# Reading a minibinder interface through its mutations

Our target is a DUF4440 domain-containing protein from Arthrobacter.

Target sequence: MENELVELETAGWHALSTGPEEATAFYSEVLAREPVMMLTNGLRIADRRQVIESMGGPPWSAFEIIDPEESYLGPDVGVLSYKVRADRDGTPYTALLSSVYAKEDGEWKLALHQHTPY

Starting binder sequence: MEILDFEHQGRKVRVIKERLGDFYRITVEFIDEDGEENSFELFSEDFTFEKFLDLLEKNAGYSLVSAVVLFV

Backbone model:
């Protein structure tokens, strides 16, 4: 049961790396009811439909999740932190990532996701 | 305060640029695919309408919010 959050996050990156329909389908299922995304350039998105739509951009060409760490604040709330090294259409991207997952009806859902590019 | 109005994929968009001390708050107001008013914000030290429009043009095949995710 440990690594559930890393597995979900990794599946998300795979969906984001496959295409817009795959990404939006995955996050339609995995996002919490009231998610918050804090993305690059100060972009903050908190409307669930807009968060899903934001996942439908150009797919990543490659990604690597580095040094993931899970920390559980209780049985229903977990925090995942990691570094990502990724590429999109020849443009490299590196960031520190934090994700907060919370259970809704017994399922882990992504409630908060924040990028800190470096 | 500066405002730019334009159409993206046939839908009305308003971009509002406000100075907040050392940076700008950029509010993007639009009509979503359900025909309802919606908005999101970003914050930038060096935002220009030219850069923003160039980004949307480069990513014209994607929704407004997904193109804005690529803004640097």
């Amino acid at each position: 049961m440990e690594n559930e959050l890393v597995e979900l996050e990794t599946a998300g990156w795979h969906a984001l790396s496959t295409g817009p329909e795959e990404a939006t389908a995955f996050y339609s299922e995995v996002l919490a009811r009231e998610p918050v995304m804090m993305l690059t350039n100060g972009l903050r998105i908190a409307d669930r439909r807009q968060v899903i739509e934001s996942m439908g951009g150009p797919p990543w060409s490659a990604f690597e999740i580095i040094d993931p760490e899970e920390s559980y604040l209780g049985p229903d709330v977990g925090v995942l932190s990691y570094k990502v090294r990724a590429d999109r259409d020849g443009t490299p991207y590196t960031a520190l990532l934090s994700s907060v997952y919370a259970k809704e009806d017994g399922e882990w859902k992504l409630a908060l996701h924040q990028h800190t590019p470096y | 305060m500066e405002i730019l109005d334009f159409e993206h994929q046939g839908r009305k968009v308003r971009v509002i640029k406000e100075r907040l001390g050392d940076f700008y708050r950029i509010t993007v107001e639009f009509i979503d695919e359900d025909g309802e008013e919606n908005s999101f914000e970003l914050f930038s030290e060096d935002f220009t309408f030219e850069k923003f429009l160039d980004l949307l043009e480069k990513n014209a095949g994607y929704s407004l919010v997904s193109a804005v995710v690529l803004f640097v």

All the structures and binding effects we discuss are computed predictions, which only experiments could confirm.

## Design 1: F30Y

We begin on the binder's third strand with F30Y, which gives a better predicted binder than the start. Phenylalanine simply rests against target Q50, whereas tyrosine brings a hydroxyl and forms a hydrogen bond, plausibly a better match for a polar amide. Binder N38 and S39 also gain hydrogen bonds to Q50, although binder E41 loses its backbone pairing with target R44. This becomes the current lead.

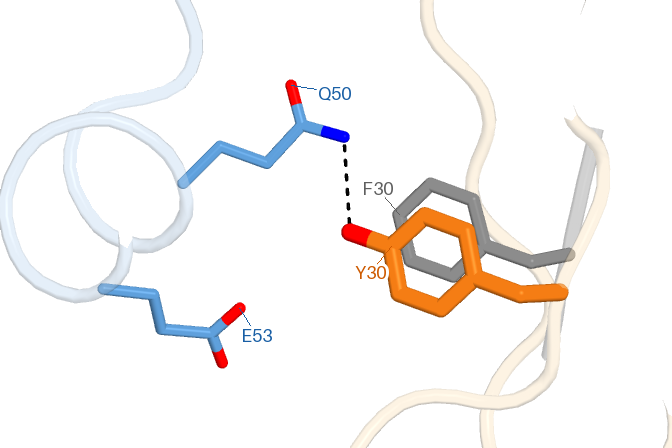
F30Y beside target Q50 and E53, with the old side chain in gray, the new one in orange and target residues in blue. Here and below, any dashes link polar atoms that lie close in one sampled model; the description keeps to bonds found in a majority of the models.

## Design 2: S66T and V69M

Now we pair S66T with V69M on the binder's second helix, and predicted affinity is far lower. In the current lead, S66 lies against target S54 and G56, and V69 against target L39 and S54. Both replacements are larger, so crowding is possible, but the mutant cannot be placed reliably on the target, and we cannot separate the two effects. We keep neither.

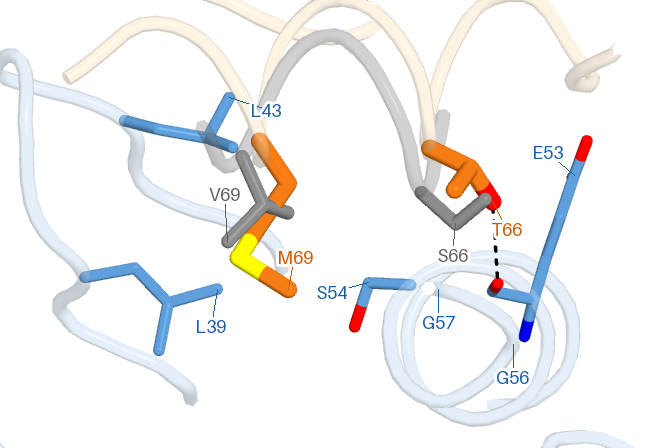
S66T and V69M with target L39, L43, E53, S54, G56 and G57.

## Design 3: L70E

On the same helix, L70E is predicted to be harmful. Leucine sits against target P58, while glutamate only grazes P58 and target R88, forming no salt bridge. Binder F71 also loses its backbone hydrogen bond to target N41. A charged group is probably a poor partner for the nonpolar proline ring, so leucine stays.

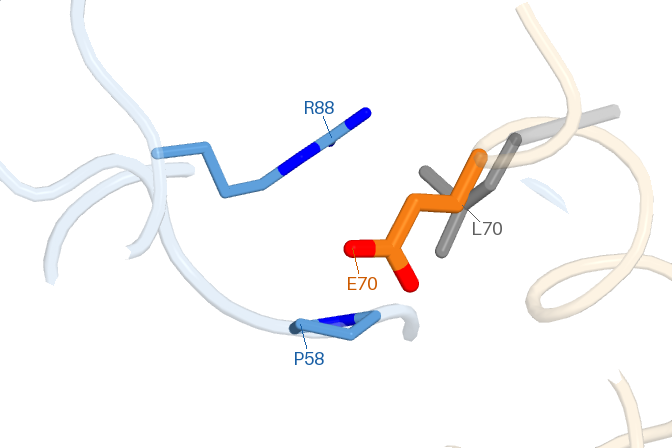
L70E with target P58 and R88.

## Design 4: N38R

Moving to the binder's fourth strand, we find that N38R is predicted to be neutral. Asparagine hydrogen-bonds to target D47 and Q50. Arginine trades those bonds for a salt bridge with D47, but also brings its positive charge near target R49. The gain and the costs may roughly cancel, and the current lead is unchanged.

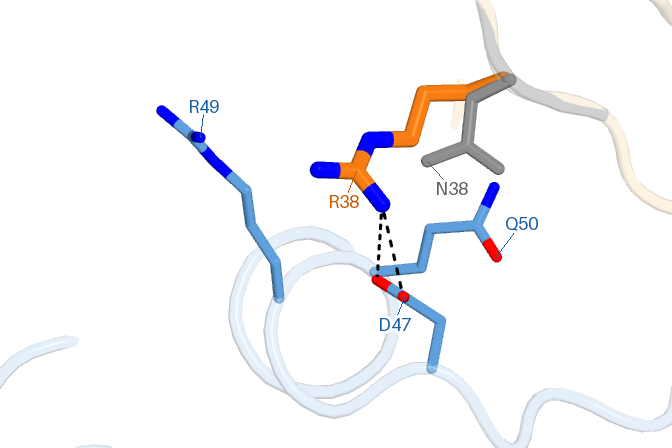
N38R among target D47, R49 and Q50.

## Design 5: V69S

Back on the second helix, V69S makes a poorer predicted binder. Valine fits against target L39 and S54, which the smaller, polar serine hardly reaches, and binder S66 loses touch with target G56. A new backbone hydrogen bond from binder F71 to target T40 apparently cannot replace the nonpolar packing. We retain valine.

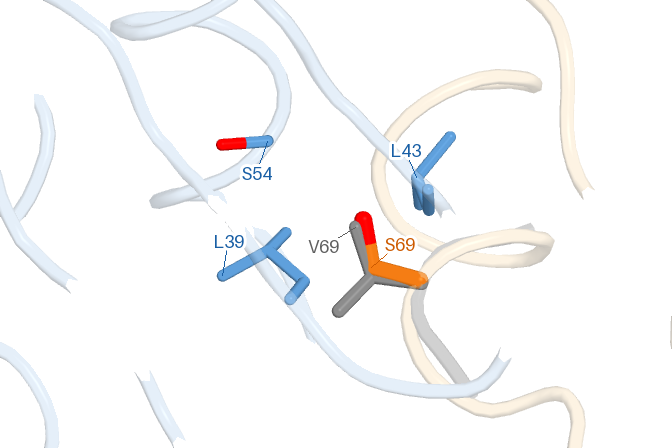
V69S with target L39, L43 and S54.

## Design 6: N38K

At binder position 38 again, N38K is predicted to be beneficial. Lysine gives up asparagine's hydrogen bonds, lies along target D47 and forms a salt bridge with it. Elsewhere, binder L42 loses contact with target L43.

Recall that arginine makes the same bridge with no net benefit. Lysine shows no close approach to target R49, which may explain the difference. N38K joins F30Y in the current lead.

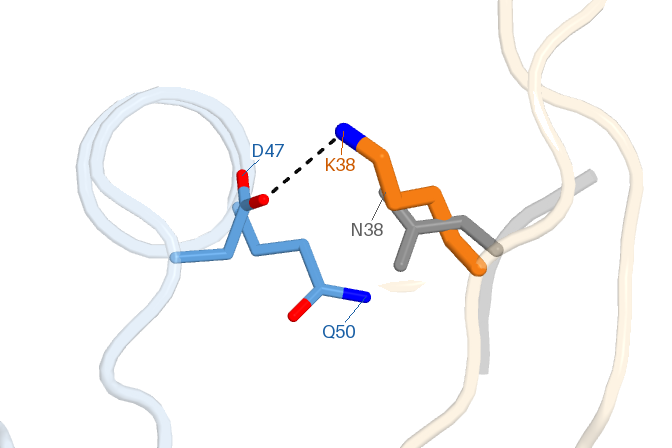
N38K beside target D47 and Q50.

## Design 7: N59Y and S66Q

Here N59Y, on the binder's first helix, accompanies S66Q on the second, and the pair is predicted to be strongly deleterious. N59 only brushes target P58, and tyrosine finds no lasting partner. Glutamine exchanges serine's packing on target S54 and G56 for packing on target E53 and hydrogen bonds to the E53 and G56 backbone. Binder Y62, meanwhile, loses target P20.

Notice that new hydrogen bonds do not guarantee a gain. Either mutation could be responsible, and we drop both.

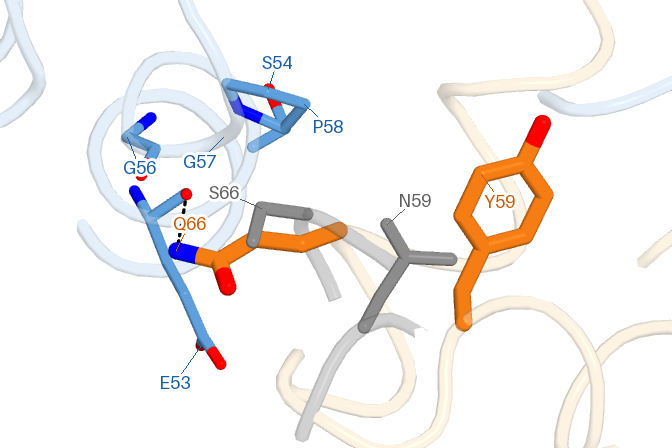
N59Y and S66Q with target E53, S54, G56, G57 and P58.

## Design 8: F40T and S63R

With F40T on the fourth strand and S63R in the loop between the binder's helices, predicted affinity is lower. Phenylalanine leans on target L43, but threonine scarcely meets it. Arginine turns serine's marginal contact with target E53 into packing and a salt bridge, while several neighboring contacts rearrange. Lost hydrophobic bulk may outweigh the new charge pair, though neither mutation is tested alone. The current lead stands.

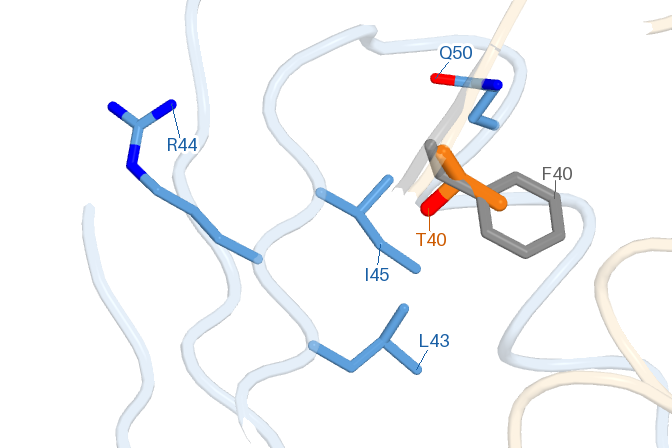
F40T with target L43, R44, I45 and Q50.

## Design 9: N59V

On the first helix, N59V alone is predicted to be harmful. Asparagine and valine both merely skim target P58, and the only contact lost is between binder S66 and target G56, so the contacts explain little. Valine's branched side chain is generally unfavorable in helices, and the cost might lie within the binder itself. Asparagine stays.

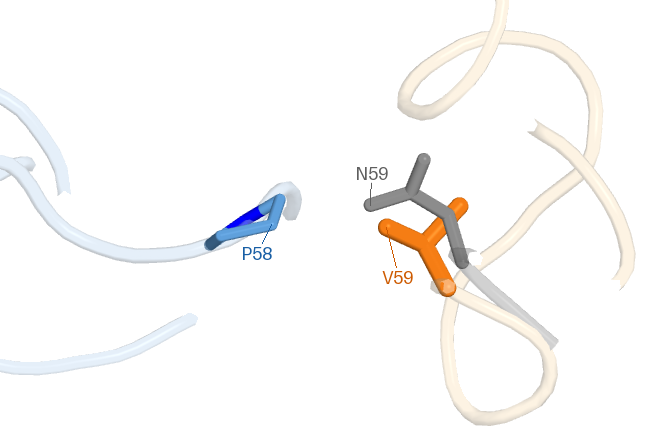
N59V near target P58.

## Design 10: L42F and S66A

Combining L42F on the fourth strand with S66A on the second helix gives a better predicted binder. Leucine has only a glancing contact with target N41, whereas phenylalanine settles against target L43. Alanine gives up serine's packing on target S54 and G56 and touches that stretch only lightly.

At the binder's tip, V72 gains backbone hydrogen bonds to target T40 and N41, as binder F71 loses its bond to N41. The larger ring may help seat this end, but we cannot divide the credit. Both mutations enter the current lead.

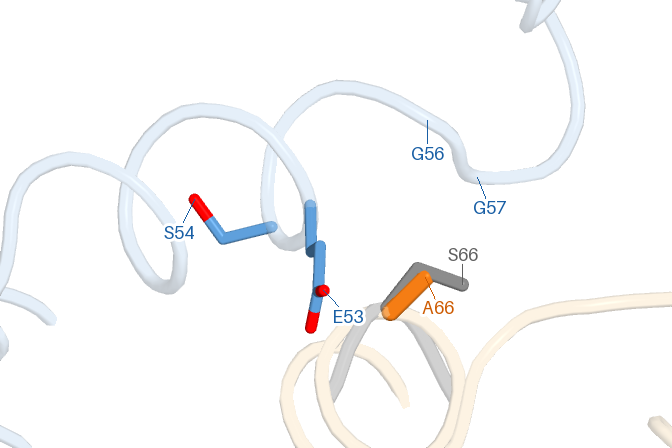
S66A with target E53, S54, G56 and G57.

## Design 11: F43Y

One step along the fourth strand, F43Y is predicted to be harmless. Either residue lies over target G42 and makes a backbone-to-backbone hydrogen bond with target N41. Unlike at binder position 30, the added hydroxyl finds no partner on the target, which probably explains why it adds nothing. We keep phenylalanine.

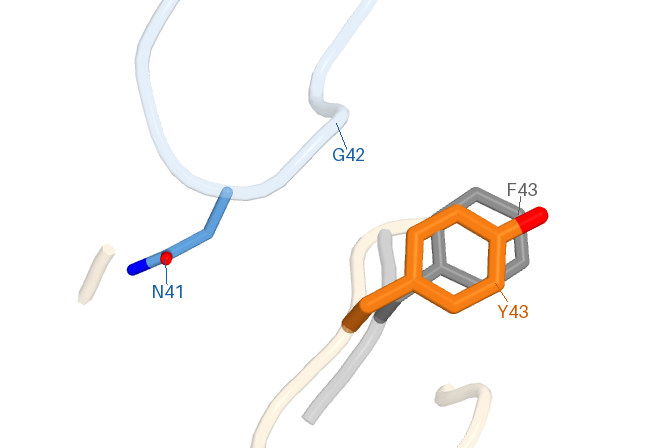
F43Y beside target N41 and G42.

## Design 12: S63K

In the loop before the second helix, S63K leaves predicted affinity about the same. Lysine rests on target E53, which serine hardly reaches, but it also approaches the positive target R49, perhaps offsetting the gain. This tolerance hints that F40T is the costly half of design 8, although lysine is an imperfect stand-in for arginine. Serine remains.

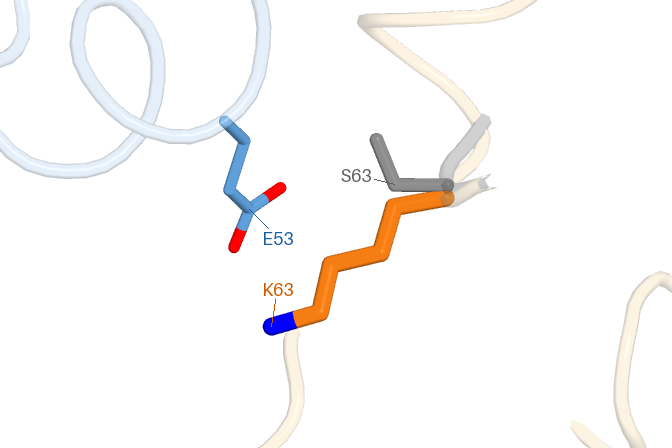
S63K beside target E53.

## Design 13: F42S

Returning to the fourth strand, F42S yields a much poorer predicted binder. Serine hydrogen-bonds to the backbone of target N41, but the ring's packing against target L43 disappears. Binder V72 also loses L43, along with its backbone hydrogen bonds to target T40 and N41. This suggests that the ring supports the binder's tip as well as making its own contact. F42 stays.

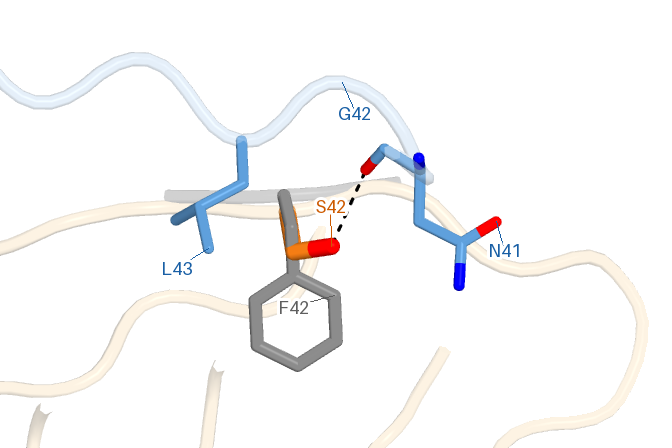
F42S with target N41, G42 and L43.

## Design 14: D32T and V72L

Together, D32T on the third strand and V72L at the binder's tip are predicted to be deleterious. Aspartate has a faint contact with target R49, and threonine has no consistent one. Leucine preserves valine's backbone bond to target T40 and its packing on target L43, but meets target N41 through packing instead of a hydrogen bond. Binder V69 also loses target S54. The missing charge or the bulkier tip could be at fault, and neither mutation goes forward.

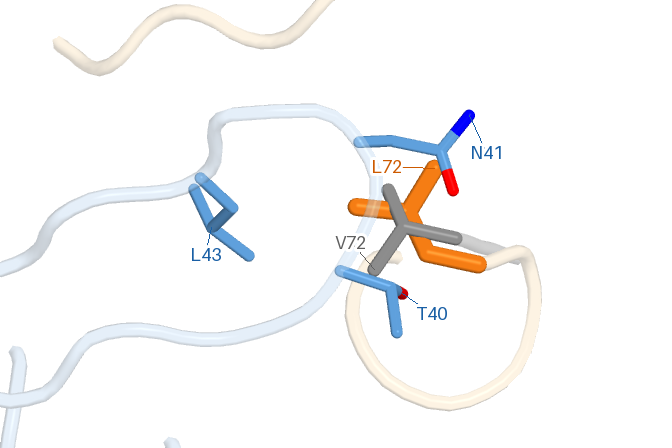
V72L with target T40, N41 and L43.

## Design 15: F42V

Now take F42V on the fourth strand, for which predicted affinity is far lower. Valine still contacts target L43, as phenylalanine does, so the contacts do not account for the drop. Taken with serine, the result suggests that this position needs size or aromatic shape, and that being nonpolar is not enough. We again keep F42.

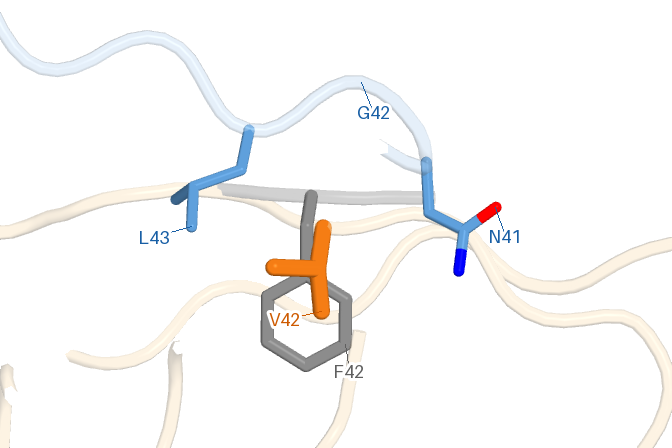
F42V with target N41, G42 and L43.

## Design 16: E33S

In the loop after the binder's third strand, E33S is predicted to be neutral. A salt bridge with target R49 becomes a hydrogen bond, and binder S63 gains a bond to the backbone of target E53. The new polar contacts seem to be adequate substitutes for the charge pair, and the current lead is unchanged.

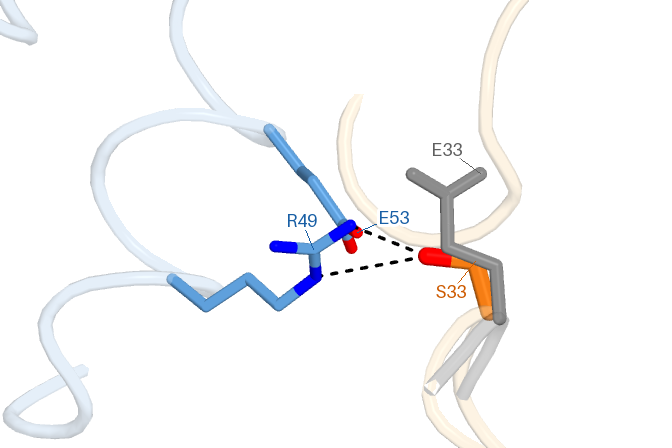
E33S near target R49 and E53.

## Design 17: A66K

On the second helix, A66K is predicted to be harmful. Where alanine makes only light contact, lysine presses against target S54, G56 and G57 and hydrogen-bonds to the S54 backbone. However, its charge comes near target R88, while binder V69 loses S54 and binder V72 loses its packing on target T40.

Repulsion, bulk or both may be responsible. Every design with a residue larger than serine here fares worse, although only this one isolates the position. Alanine stays.

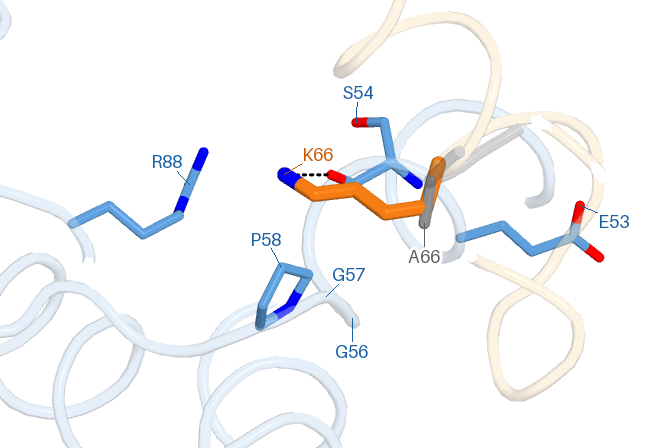
A66K with target E53, S54, G56, G57, P58 and R88.

## Design 18: F40L

With F40L on the fourth strand, predicted affinity is higher. Phenylalanine packs only against target L43, while leucine also engages target I45 and Q50. Binder V65 gains contact with Q50 too, although binder V72 loses its packing on target T40. A flexible, branched side chain may fit this patch better than a flat ring, while offering the reach that threonine lacks. F40L enters the current lead.

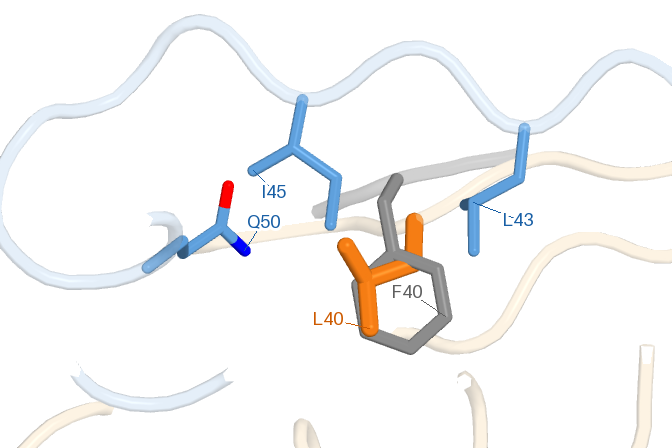
F40L with target L43, I45 and Q50.

## Design 19: D34P

In the loop after the third strand, D34P makes a poorer predicted binder. Aspartate forms a salt bridge with target R49, whereas proline holds no stable contact with the target. Binder Y30 and S39 also lose their hydrogen bonds to target Q50, though binder K38 gains one through its backbone. Proline removes a charge and restricts the loop, and either effect could matter. We retain aspartate.

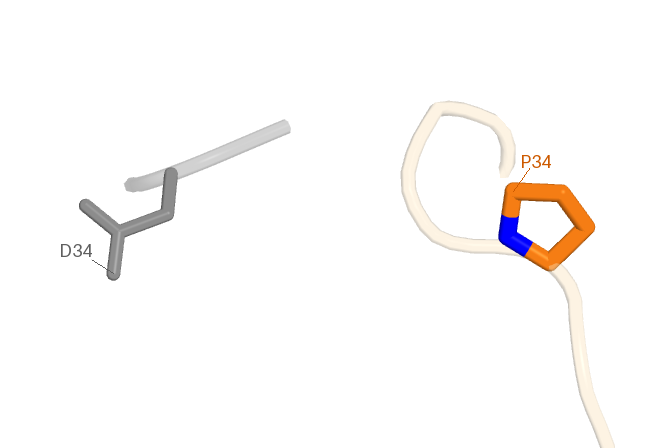
D34P, with the old binder laid onto the new pose and no target residue close enough to draw.

## What this target wants from a binder

The best overall is design 18, carrying F30Y, N38K, F40L, L42F and S66A. It is a far better predicted binder than the start, and its interface is modelled with confidence.

Final binder sequence: MEILDFEHQGRKVRVIKERLGDFYRITVEYIDEDGEEKSLEFFSEDFTFEKFLDLLEKNAGYSLVAAVVLFV

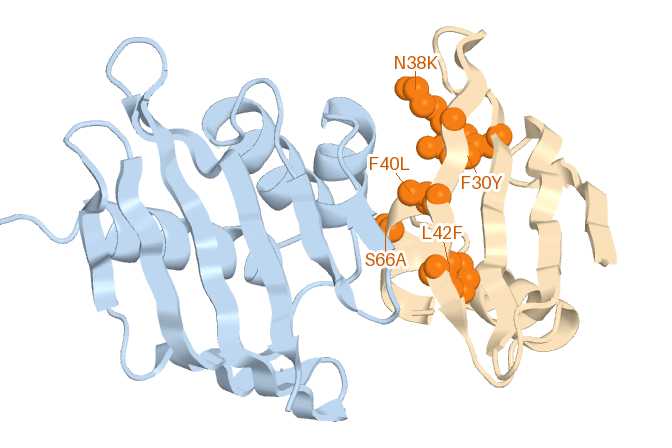
The whole final complex, with the target in pale blue, the binder in pale orange and side chains that differ from the start as orange spheres.

The predictions favor a hydrophobic center against target L39, L43 and I45. On the binder, that means leucine at 40, phenylalanine at 42 and valine at 69, with Y62 and L70 covering target P58 nearby. Backbone hydrogen bonds from binder F43 to target N41, and from binder V72 to target T40 and N41, secure the edge.

Around that center, they favor carefully placed polar groups on the binder: tyrosine at 30 for target Q50, lysine at 38 for target D47, and aspartate at 34 for target R49, which binder D32 also bridges in the final model. Binder position 66 appears to suit a small residue, while positions 33, 43 and 63 tolerate the single substitutions tried.

They disfavor shrinking binder position 42, making 69 or 70 polar, adding bulk at 66, and placing valine at 59 or proline at 34. Positive charges that land near target R49 or R88 bring no predicted gain. Across these designs, an added hydrogen bond or salt bridge seems a poor trade for well-fitted nonpolar packing.